Designing a Minibinder against an Hpt Domain-Containing Protein from Litoreibacter

The target is an Hpt domain-containing protein from Litoreibacter.

Target sequence: MQQSVVESGLSHIRLRFLALLDERLDKLELEIDGIALPQRRARALASIQAEAHKIAGTAAVIGFSELGQIAALVDHSIASFCAENCNENSIKKIQGQVDELIEAGVKVVQAHSAG

Starting minibinder, the first baseline: MEVYREYASLLLLLVKEFGELSDSEEAERRERFYEELLERFKEEARSDEEAEEIFEEYAEKMPDDELFQLLKEEYREAIQ

The predicted pose of the binder on its target:
Amino acid sequence: MQQSVVESGLSHIRLRFLALLDERLDKLELEIDGIALPQRRARALASIQAEAHKIAGTAAVIGFSELGQIAALVDHSIASFCAENCNENSIKKIQGQVDELIEAGVKVVQAHSAG
Amino acid sequence: MEVYREYASLLLLLVKEFGELSDSEEAERRERFYEELLERFKEEARSDEEAEEIFEEYAEKMPDDELFQLLKEEYREAIQ
């Protein structure tokens, strides 16, 4: 086993993930206001769920477990809302969870961009 | 020199992480995909070129998997 290739390969994958994450966070910030607007809600939720799903699918595997868990929760909450298991409290809950996802993602990006 | 052998170790590490994460139907399919990729890599790759062909084959099986695309791109850079 060549530790240098495993270490550098994983390190490079994390850097590429962080660049994608930064773009996903911008999109999340753009879409979150649309949840409150009935006319835009369905599209905003679908867009946010797609971003959260991508984050959840990769983050924990490459070492960002907390971020991955938060993203998975957002993904799951939107899936439950879209199954018509929802009310106005569900909308506020999802908004809060998306805020938490953005906050967690920004912290991860900032912690790794100081270098 | 033979990068594919080192990447088998990376794939093994990633498969282990999948085993800790999830018990959903989607997660199980994804784990099987990486397990199959690892086994194909170990049993069938005889060169970096053959390993790259395996990556290309598997790209069609899960075209939307972000981690796989990152792995494939890193492998391509590593064998240059």

Every structure and outcome described here is computed, read from predicted complexes and their interfaces, and none has been measured.

1. The first variant carries p.Glu6Lys, in helix 1 of the binder. Under this substitution, affinity for the target is predicted to go down. In the baseline, Glu6 packs against the target's Gln2 and Val5; Lys6 keeps only Val5. The binder's Leu10 gains a contact with the target's own Leu10, which evidently does not compensate. The reversal of charge, from negative to positive, may suit this part of the target poorly. The baseline is unchanged.

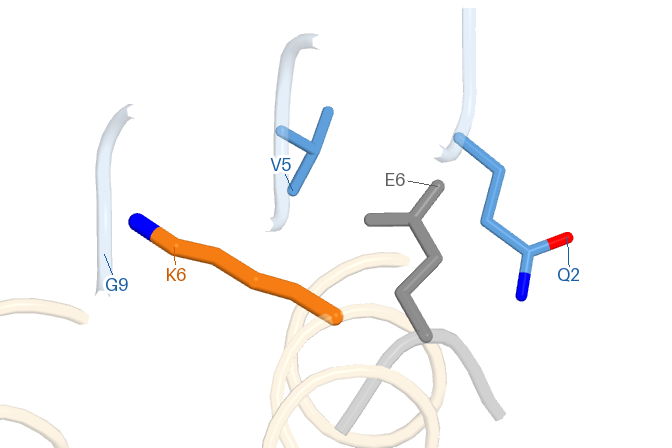
Close-up of p.Glu6Lys, with the old side chain in gray, the new one in orange, and the target's Gln2, Val5 and Gly9 in blue. Dashes in these pictures mark polar contacts in a single prediction; the text goes by what most predictions agree on, which may be fewer bonds.

2. The next variant combines p.Glu73Ala/p.Glu74Asp/p.Glu77Asp/p.Ala78Gln, all in helix 4. Together they likely make the binder a tighter one than the baseline. Glu74 hydrogen-bonds to the target's His12 and forms a salt bridge with its Arg16. Asp74 keeps the salt bridge but not the hydrogen bond, which Gln78 now supplies in its place. Asp77 retains Glu77's salt bridge with Arg16, and residue 73 only grazes that arginine either way. The shorter acids still offer Arg16 the negative charge it can pair with, though the four effects cannot be separated. This variant becomes the baseline.

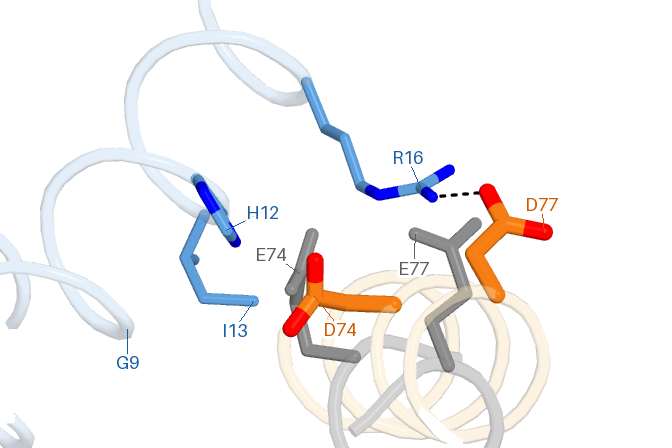
Close-up of p.Glu74Asp and p.Glu77Asp, with the target's Gly9, His12, Ile13 and Arg16.

3. A single substitution follows in helix 1, p.Phe18Leu. For this variant, binding to the target probably improves. Phe18 packs on the target's Val61, and Leu18 does the same, so the list of contacts does not itself explain the gain. One possibility is that the smaller, still nonpolar leucine fits more comfortably beside valine than the bulky aromatic ring does. The variant is the new baseline.

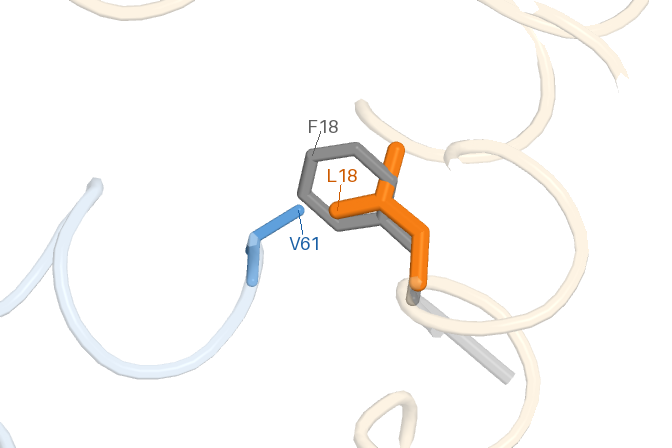
Close-up of p.Phe18Leu, with the target's Val61.

4. The variant p.Glu6Met/p.Arg30Leu/p.Asp74Trp touches helices 1, 2 and 4. If the binder undergoes these substitutions, its complex with the target is expected to form far less readily. In the baseline, Glu6 packs on Val5, the side chain of Arg30 hydrogen-bonds to the backbone of the target's Gly57, and Asp74 pairs with Arg16. The variant's complex is not predicted with confidence, so no new contacts can be read. Neither leucine nor tryptophan carries the charge it replaces, a plausible part of the loss, but no one substitution can be blamed. The baseline stands.

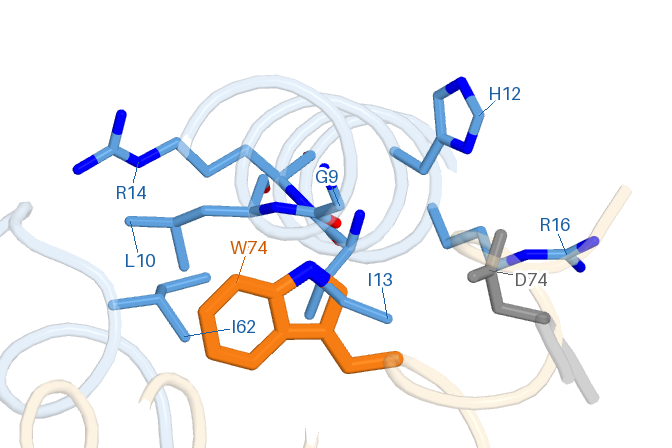
Close-up of p.Asp74Trp, the variant laid onto the earlier design's pose, with target residues including His12, Ile13 and Arg16.

5. Residue 73, in helix 4, is now changed alone, by p.Ala73Gln. The case of this variant is simple: it is predicted to bind the target about as well as the baseline. Ala73 makes only marginal contact with the target's Arg16, and so does Gln73. A longer, polar side chain probably matters little where so little is touched. The baseline is kept.

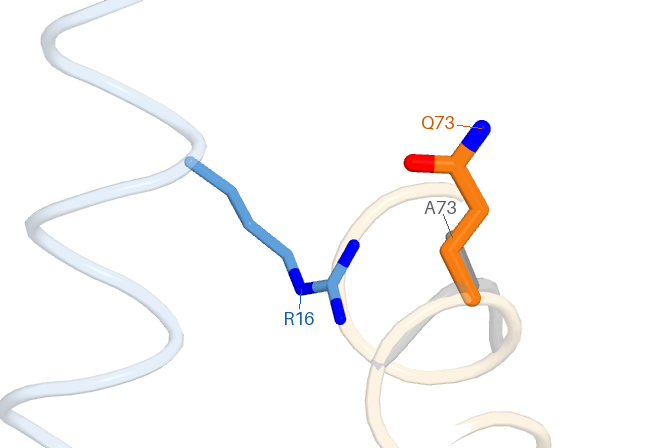
Close-up of p.Ala73Gln, with the target's Arg16.

6. The variant p.Ser9Ala/p.Arg30Tyr changes one residue in helix 1 and one in helix 2. Under this pair, affinity for the target is predicted to go down sharply. Ser9 has only a slight contact with the target's Val6, whereas Arg30 hydrogen-bonds to the backbone of Gly57 and packs against that glycine. The variant gives no reliable placement on the target. Tyrosine is polar but uncharged, and it may not replace arginine here, although the pair leaves the cause unproven. The baseline does not move.

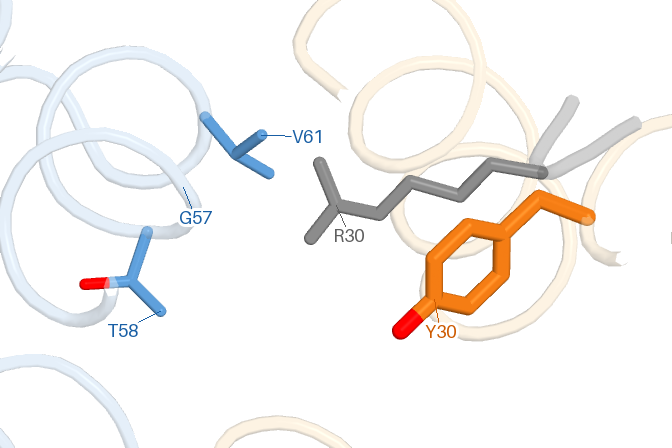
Close-up of p.Arg30Tyr, with the target's Gly57, Thr58 and Val61.

7. Next comes p.Tyr7Phe/p.Ser9Asp/p.Arg30Phe, with two changes in helix 1 and one in helix 2. The combination likely makes the binder a much looser one than the baseline. Tyr7 and Ser9 lie at the margin of the contact, lightly touching the target's Ile13 and Val6 respectively, while Arg30 holds the Gly57 backbone. The predicted pose is too uncertain to show what replaces these contacts. Phenylalanine cannot form arginine's side-chain hydrogen bond, which may contribute. The previous baseline remains.

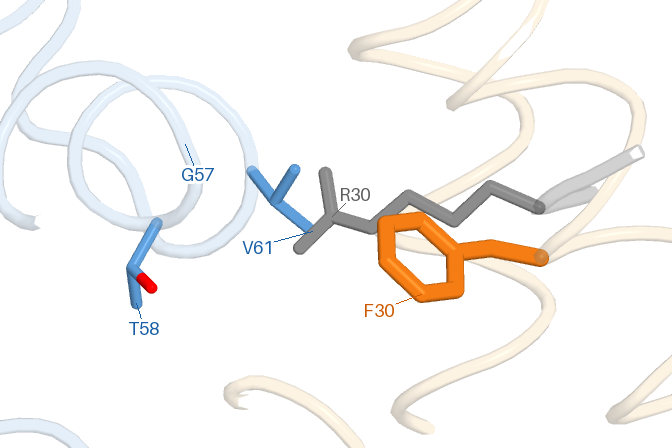
Close-up of p.Arg30Phe, the variant laid onto the earlier design's pose, with the target's Gly57, Thr58 and Val61.

8. The variant p.Leu10Trp/p.Leu21Asp/p.Arg30Thr again spans helices 1 and 2. For this variant, binding to the target probably deteriorates severely. The binder's Leu10 packs on the target's Gly9 and Leu10, its Leu21 packs on Ala60 and Val61, and its Arg30 hydrogen-bonds to the Gly57 backbone. No trustworthy interface is predicted afterward. Asp21 would set a charge against two nonpolar target residues, a likely penalty, but the other two substitutions may share in the loss. The baseline is retained.

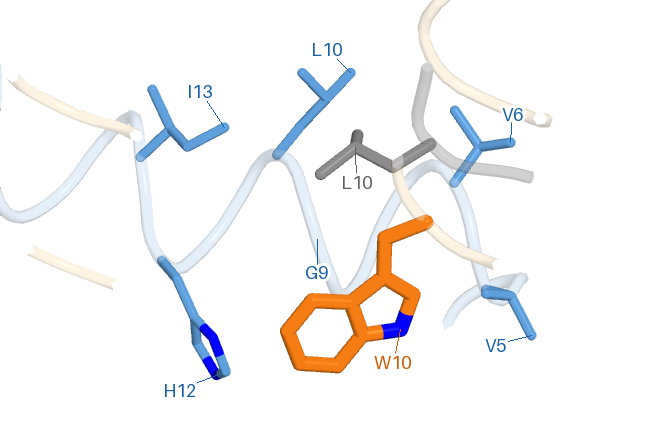
Close-up of p.Leu10Trp, with target residues including Val6, Gly9, Leu10 and Ile13.

9. The pair p.Glu17Gln/p.Glu66Asp lies in helices 1 and 4. If the binder undergoes both substitutions, its complex with the target is expected to form more readily. Gln17 packs on the target's Val61 just as Glu17 does. Asp66 keeps Glu66's packing on Leu20 and its salt bridge with Arg24, and adds a contact with Lys54. Elsewhere, the binder's Leu67 loses its packing on Val61. An acid near two basic target residues is favorable chemistry, though the pair does not show which substitution helps. This variant is carried forward as the baseline.

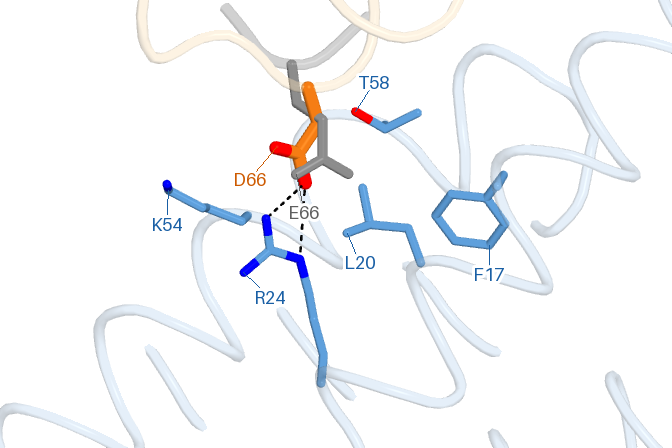
Close-up of p.Glu66Asp, with target residues including Leu20, Arg24 and Lys54.

10. Three helix 4 residues change in p.Asp66Ser/p.Leu67Arg/p.Asp74Glu. The outlook for this variant is plain: it is predicted to bind the target much worse. In the baseline, Asp66 forms its salt bridge with Arg24, Leu67 packs on the target's Thr58 while its backbone hydrogen-bonds to that residue, and Asp74 pairs with Arg16. The variant's interface cannot be resolved with confidence. Ser66 gives up the charge that pairs with Arg24, one reasonable contributor among three changes. The baseline holds.

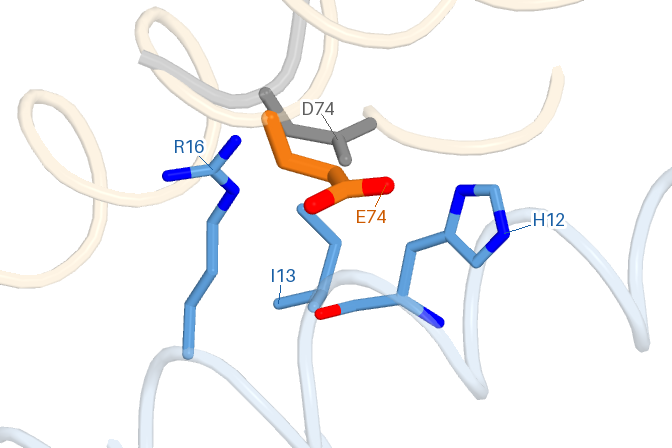
Close-up of p.Asp74Glu, the variant laid onto the earlier design's pose, with the target's His12, Ile13 and Arg16.

11. The variant p.Ser9Leu/p.Leu13Ala/p.Asp48Glu has two substitutions in helix 1 and one in helix 3. Under this set, affinity for the target is predicted to go up. Ser9 only skims the target's Gln2 and Val6, while Leu9 packs firmly on Gln2. Ala13 still packs on Val6, as Leu13 does, and residue 48 has no steady target contact before or after. The binder's Leu70 also gains packing on Ile13. The larger nonpolar side chain at position 9 may help, but its effect is not isolated. The variant becomes the baseline.

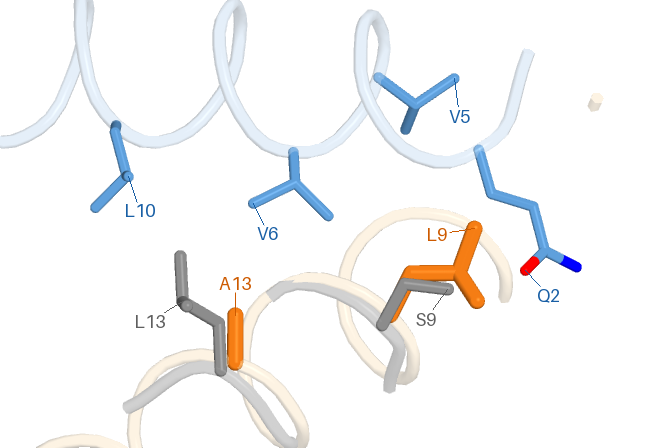
Close-up of p.Ser9Leu and p.Leu13Ala, with the target's Gln2, Val5, Val6 and Leu10.

12. Residue 67 in helix 4 is now tested alone, with p.Leu67Val. This substitution likely makes the binder a looser one than the baseline. Leu67 packs on the target's Thr58, and its backbone hydrogen-bonds to the same residue. Val67 still packs on Thr58 and adds Val61, but the backbone hydrogen bond disappears. Gln17 gains a hydrogen bond to the backbone of the target's Ala60. The lost bond to Thr58 may outweigh these gains. The baseline stays in place.

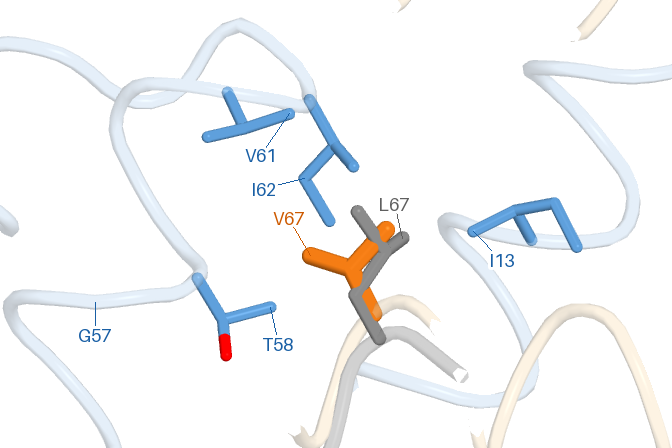
Close-up of p.Leu67Val, with target residues including Gly57, Thr58 and Val61.

13. Another single substitution in helix 4 is p.Asp74Val. For this variant, binding to the target probably deteriorates. Asp74 packs on the target's Ile13 and Arg16 and forms a salt bridge with Arg16. Val74 touches both and His12 as well, but has no charge to offer. Leu67 regains packing on Val61, while Asp66 loses its packing on Leu20. The missing salt bridge probably costs more than the added contacts return. The baseline is not replaced.

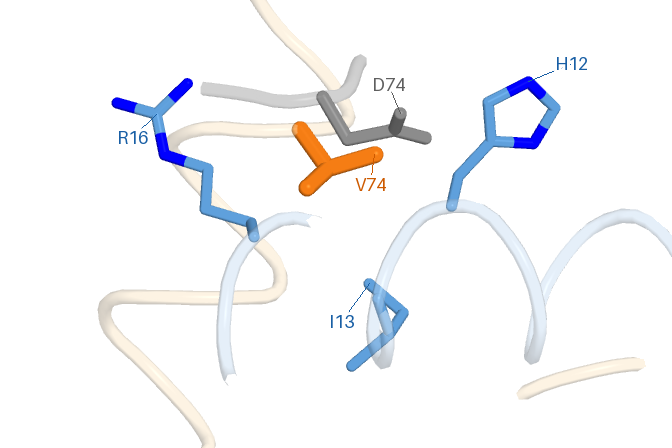
Close-up of p.Asp74Val, with the target's His12, Ile13 and Arg16.

14. The variant p.Leu18Trp/p.Leu21Trp/p.Arg30Ser/p.Leu71Ile reaches across helices 1, 2 and 4. If the binder undergoes these four substitutions, its complex with the target is expected to form far less readily. Leu18 and Leu21 pack on the target's Val61, Leu21 also on Ala60, and Leu71 on Ile13; Arg30 hydrogen-bonds to the Gly57 backbone. None of this can be traced confidently in the variant. Two bulky tryptophans may crowd the small residues opposite, but the shares of blame are unknown. The baseline survives.

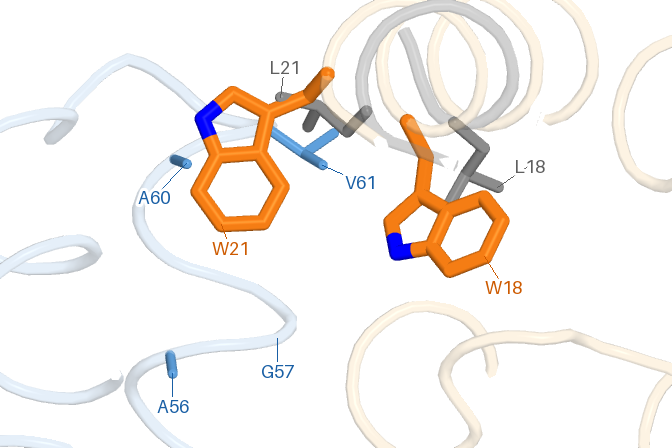
Close-up of p.Leu21Trp and p.Leu18Trp, with the target's Ala56, Gly57, Ala60 and Val61.

15. The next variant is p.Leu14Phe/p.Val15Ile/p.Gly19Lys/p.Glu26Asp, with three changes in helix 1 and one in helix 2. It is predicted to bind the target worse, even though some contacts grow. Leu14 lightly touches the target's Leu10, Val61 and Ile62; Phe14 packs on all three and on Ile13. Residues 15 and 19 have no steady target contact, and Asp26 loses Glu26's faint touch on His53. Leu67 gains packing on Val61, but Leu21 loses it there, as Asp66 does on Leu20. The contacts do not settle which change is responsible. The baseline remains.

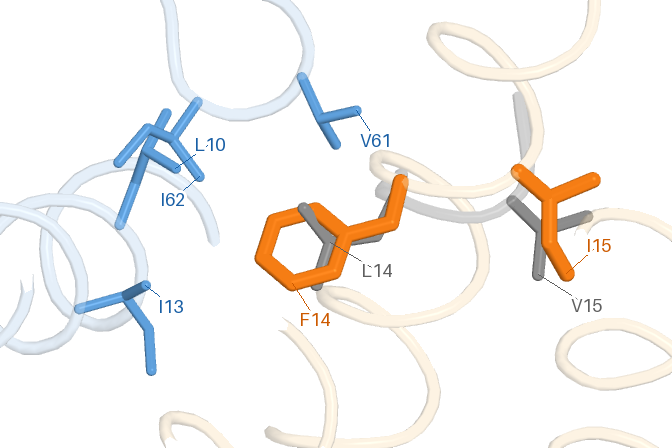
Close-up of p.Leu14Phe and p.Val15Ile, with the target's Leu10, Ile13, Val61 and Ile62.

16. In helix 3, p.Lys61Ile replaces a charged side chain with a nonpolar one. Under this substitution, affinity for the target is predicted to hold steady. Neither Lys61 nor Ile61 has a steady target contact, so even a marked change in polarity has little to act on at the interface. The baseline is left as it is.

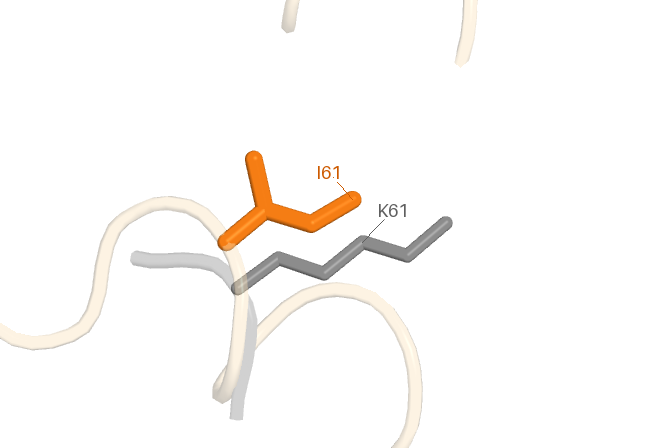
Close-up of p.Lys61Ile, with no target residue close enough to be drawn.

17. The variant p.Val15Ile/p.Ser24Thr/p.Arg76Lys makes three conservative changes, in helix 1, a loop and helix 4. It is likely neither tighter nor looser than the baseline. None of the three positions steadily contacts the target before or after, and each substitution preserves the general character of its side chain. Leu14 gains packing on the target's Val61, without a predicted benefit overall. The baseline is again retained.

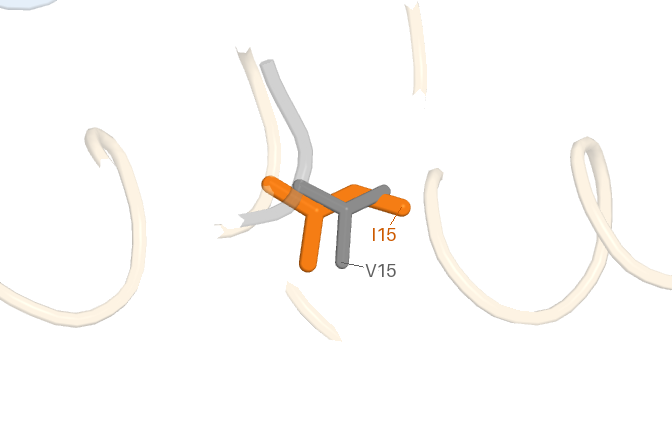
Close-up of p.Val15Ile, with no target residue close enough to be drawn.

18. Helices 1, 2 and 4 all change in p.Tyr7Phe/p.Glu26His/p.Leu70Gln/p.Leu71Arg. For this variant, binding to the target probably deteriorates severely. Tyr7 and Glu26 make only faint contacts, with the target's Ile13 and His53. Leu70 packs on Ile13, Arg16 and Phe17, and Leu71 on Ile13. The model no longer places the binder confidently. Polar Gln70 and charged Arg71 are poor matches for nonpolar Ile13, a probable but unisolated cause. The baseline persists.

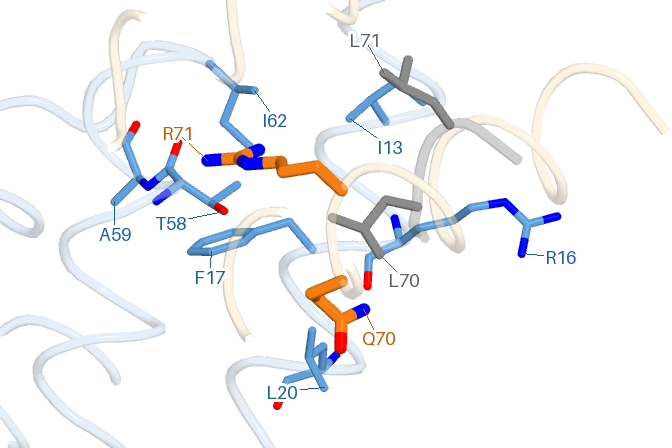
Close-up of p.Leu70Gln and p.Leu71Arg, the variant laid onto the earlier design's pose, with target residues including Ile13, Arg16 and Phe17.

19. The last variant is p.Ala13Leu/p.Gln17Met/p.Leu67Phe, in helices 1 and 4. If the binder undergoes these substitutions, its complex with the target is expected to form far less readily. Ala13 packs on the target's Val6, Gln17 brushes Ala60 and Val61, and Leu67 packs on Thr58, with its backbone hydrogen-bonded there. No dependable contacts emerge in the variant. All three new side chains are nonpolar, and added bulk at positions 13 and 67 may be hard to accommodate. The baseline is final.

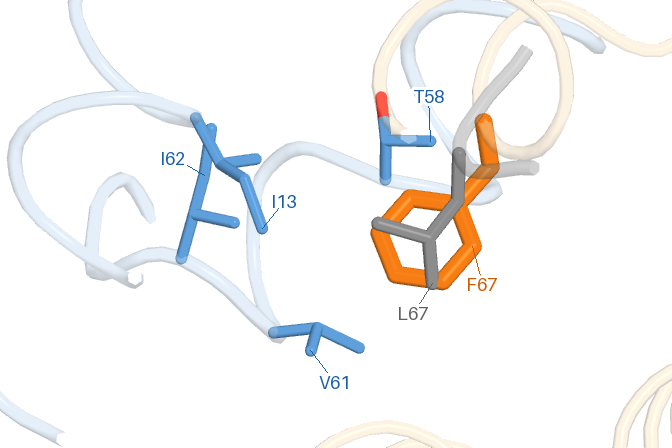
Close-up of p.Leu67Phe, with the target's Ile13, Thr58, Val61 and Ile62.

The best design overall is therefore the variant from trial 11, which also carries the substitutions accepted in trials 2, 3 and 9. It is predicted to bind far better than the starting design.

Final sequence: MEVYREYALLLLALVKQLGELSDSEEAERRERFYEELLERFKEEARSEEEAEEIFEEYAEKMPDDDLFQLLKADYRDQIQ

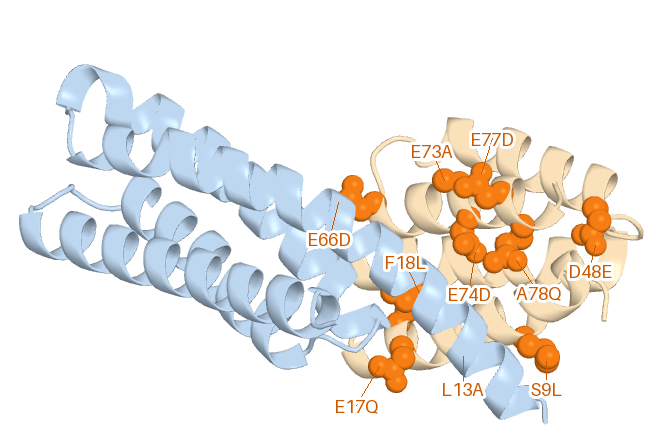
The whole final complex, with the target in pale blue, the binder in pale orange, and the side chains that differ from the start as orange spheres.

What does this target want from a binder? The predictions favor a nonpolar face on helix 1, where Leu9, Leu10, Ala13, Leu18 and Leu21 meet a surface that includes the target's Val6, Leu10, Ala60 and Val61. Leucine is preferred to phenylalanine at position 18, the one clean comparison in this group. On helix 4, Leu70 and Leu71 extend the nonpolar contact to Ile13, and polar or charged replacements are best avoided there, though they were tried only together.

Around that face, the predictions favor acids opposite the target's bases: Asp74 and Asp77 toward Arg16, and Asp66 toward Arg24 and Lys54. Losing the charge at position 74 is unfavorable even when valine adds contacts. The preference for aspartate over glutamate at these positions is less certain, because those substitutions came in company. Glu6 should not become lysine. Gln78 offers a hydrogen bond to His12.

Leu67 deserves care: valine alone weakens the predicted binding, and arginine and phenylalanine appear only in variants that fare much worse. Arg30, which reaches the Gly57 backbone, is also best kept. Every variant that replaces it fares far worse, but always alongside other changes, so its own importance remains an inference. Positions 61 and 73 tolerate the single substitutions tried, which makes them reasonable places to adjust other properties of the binder.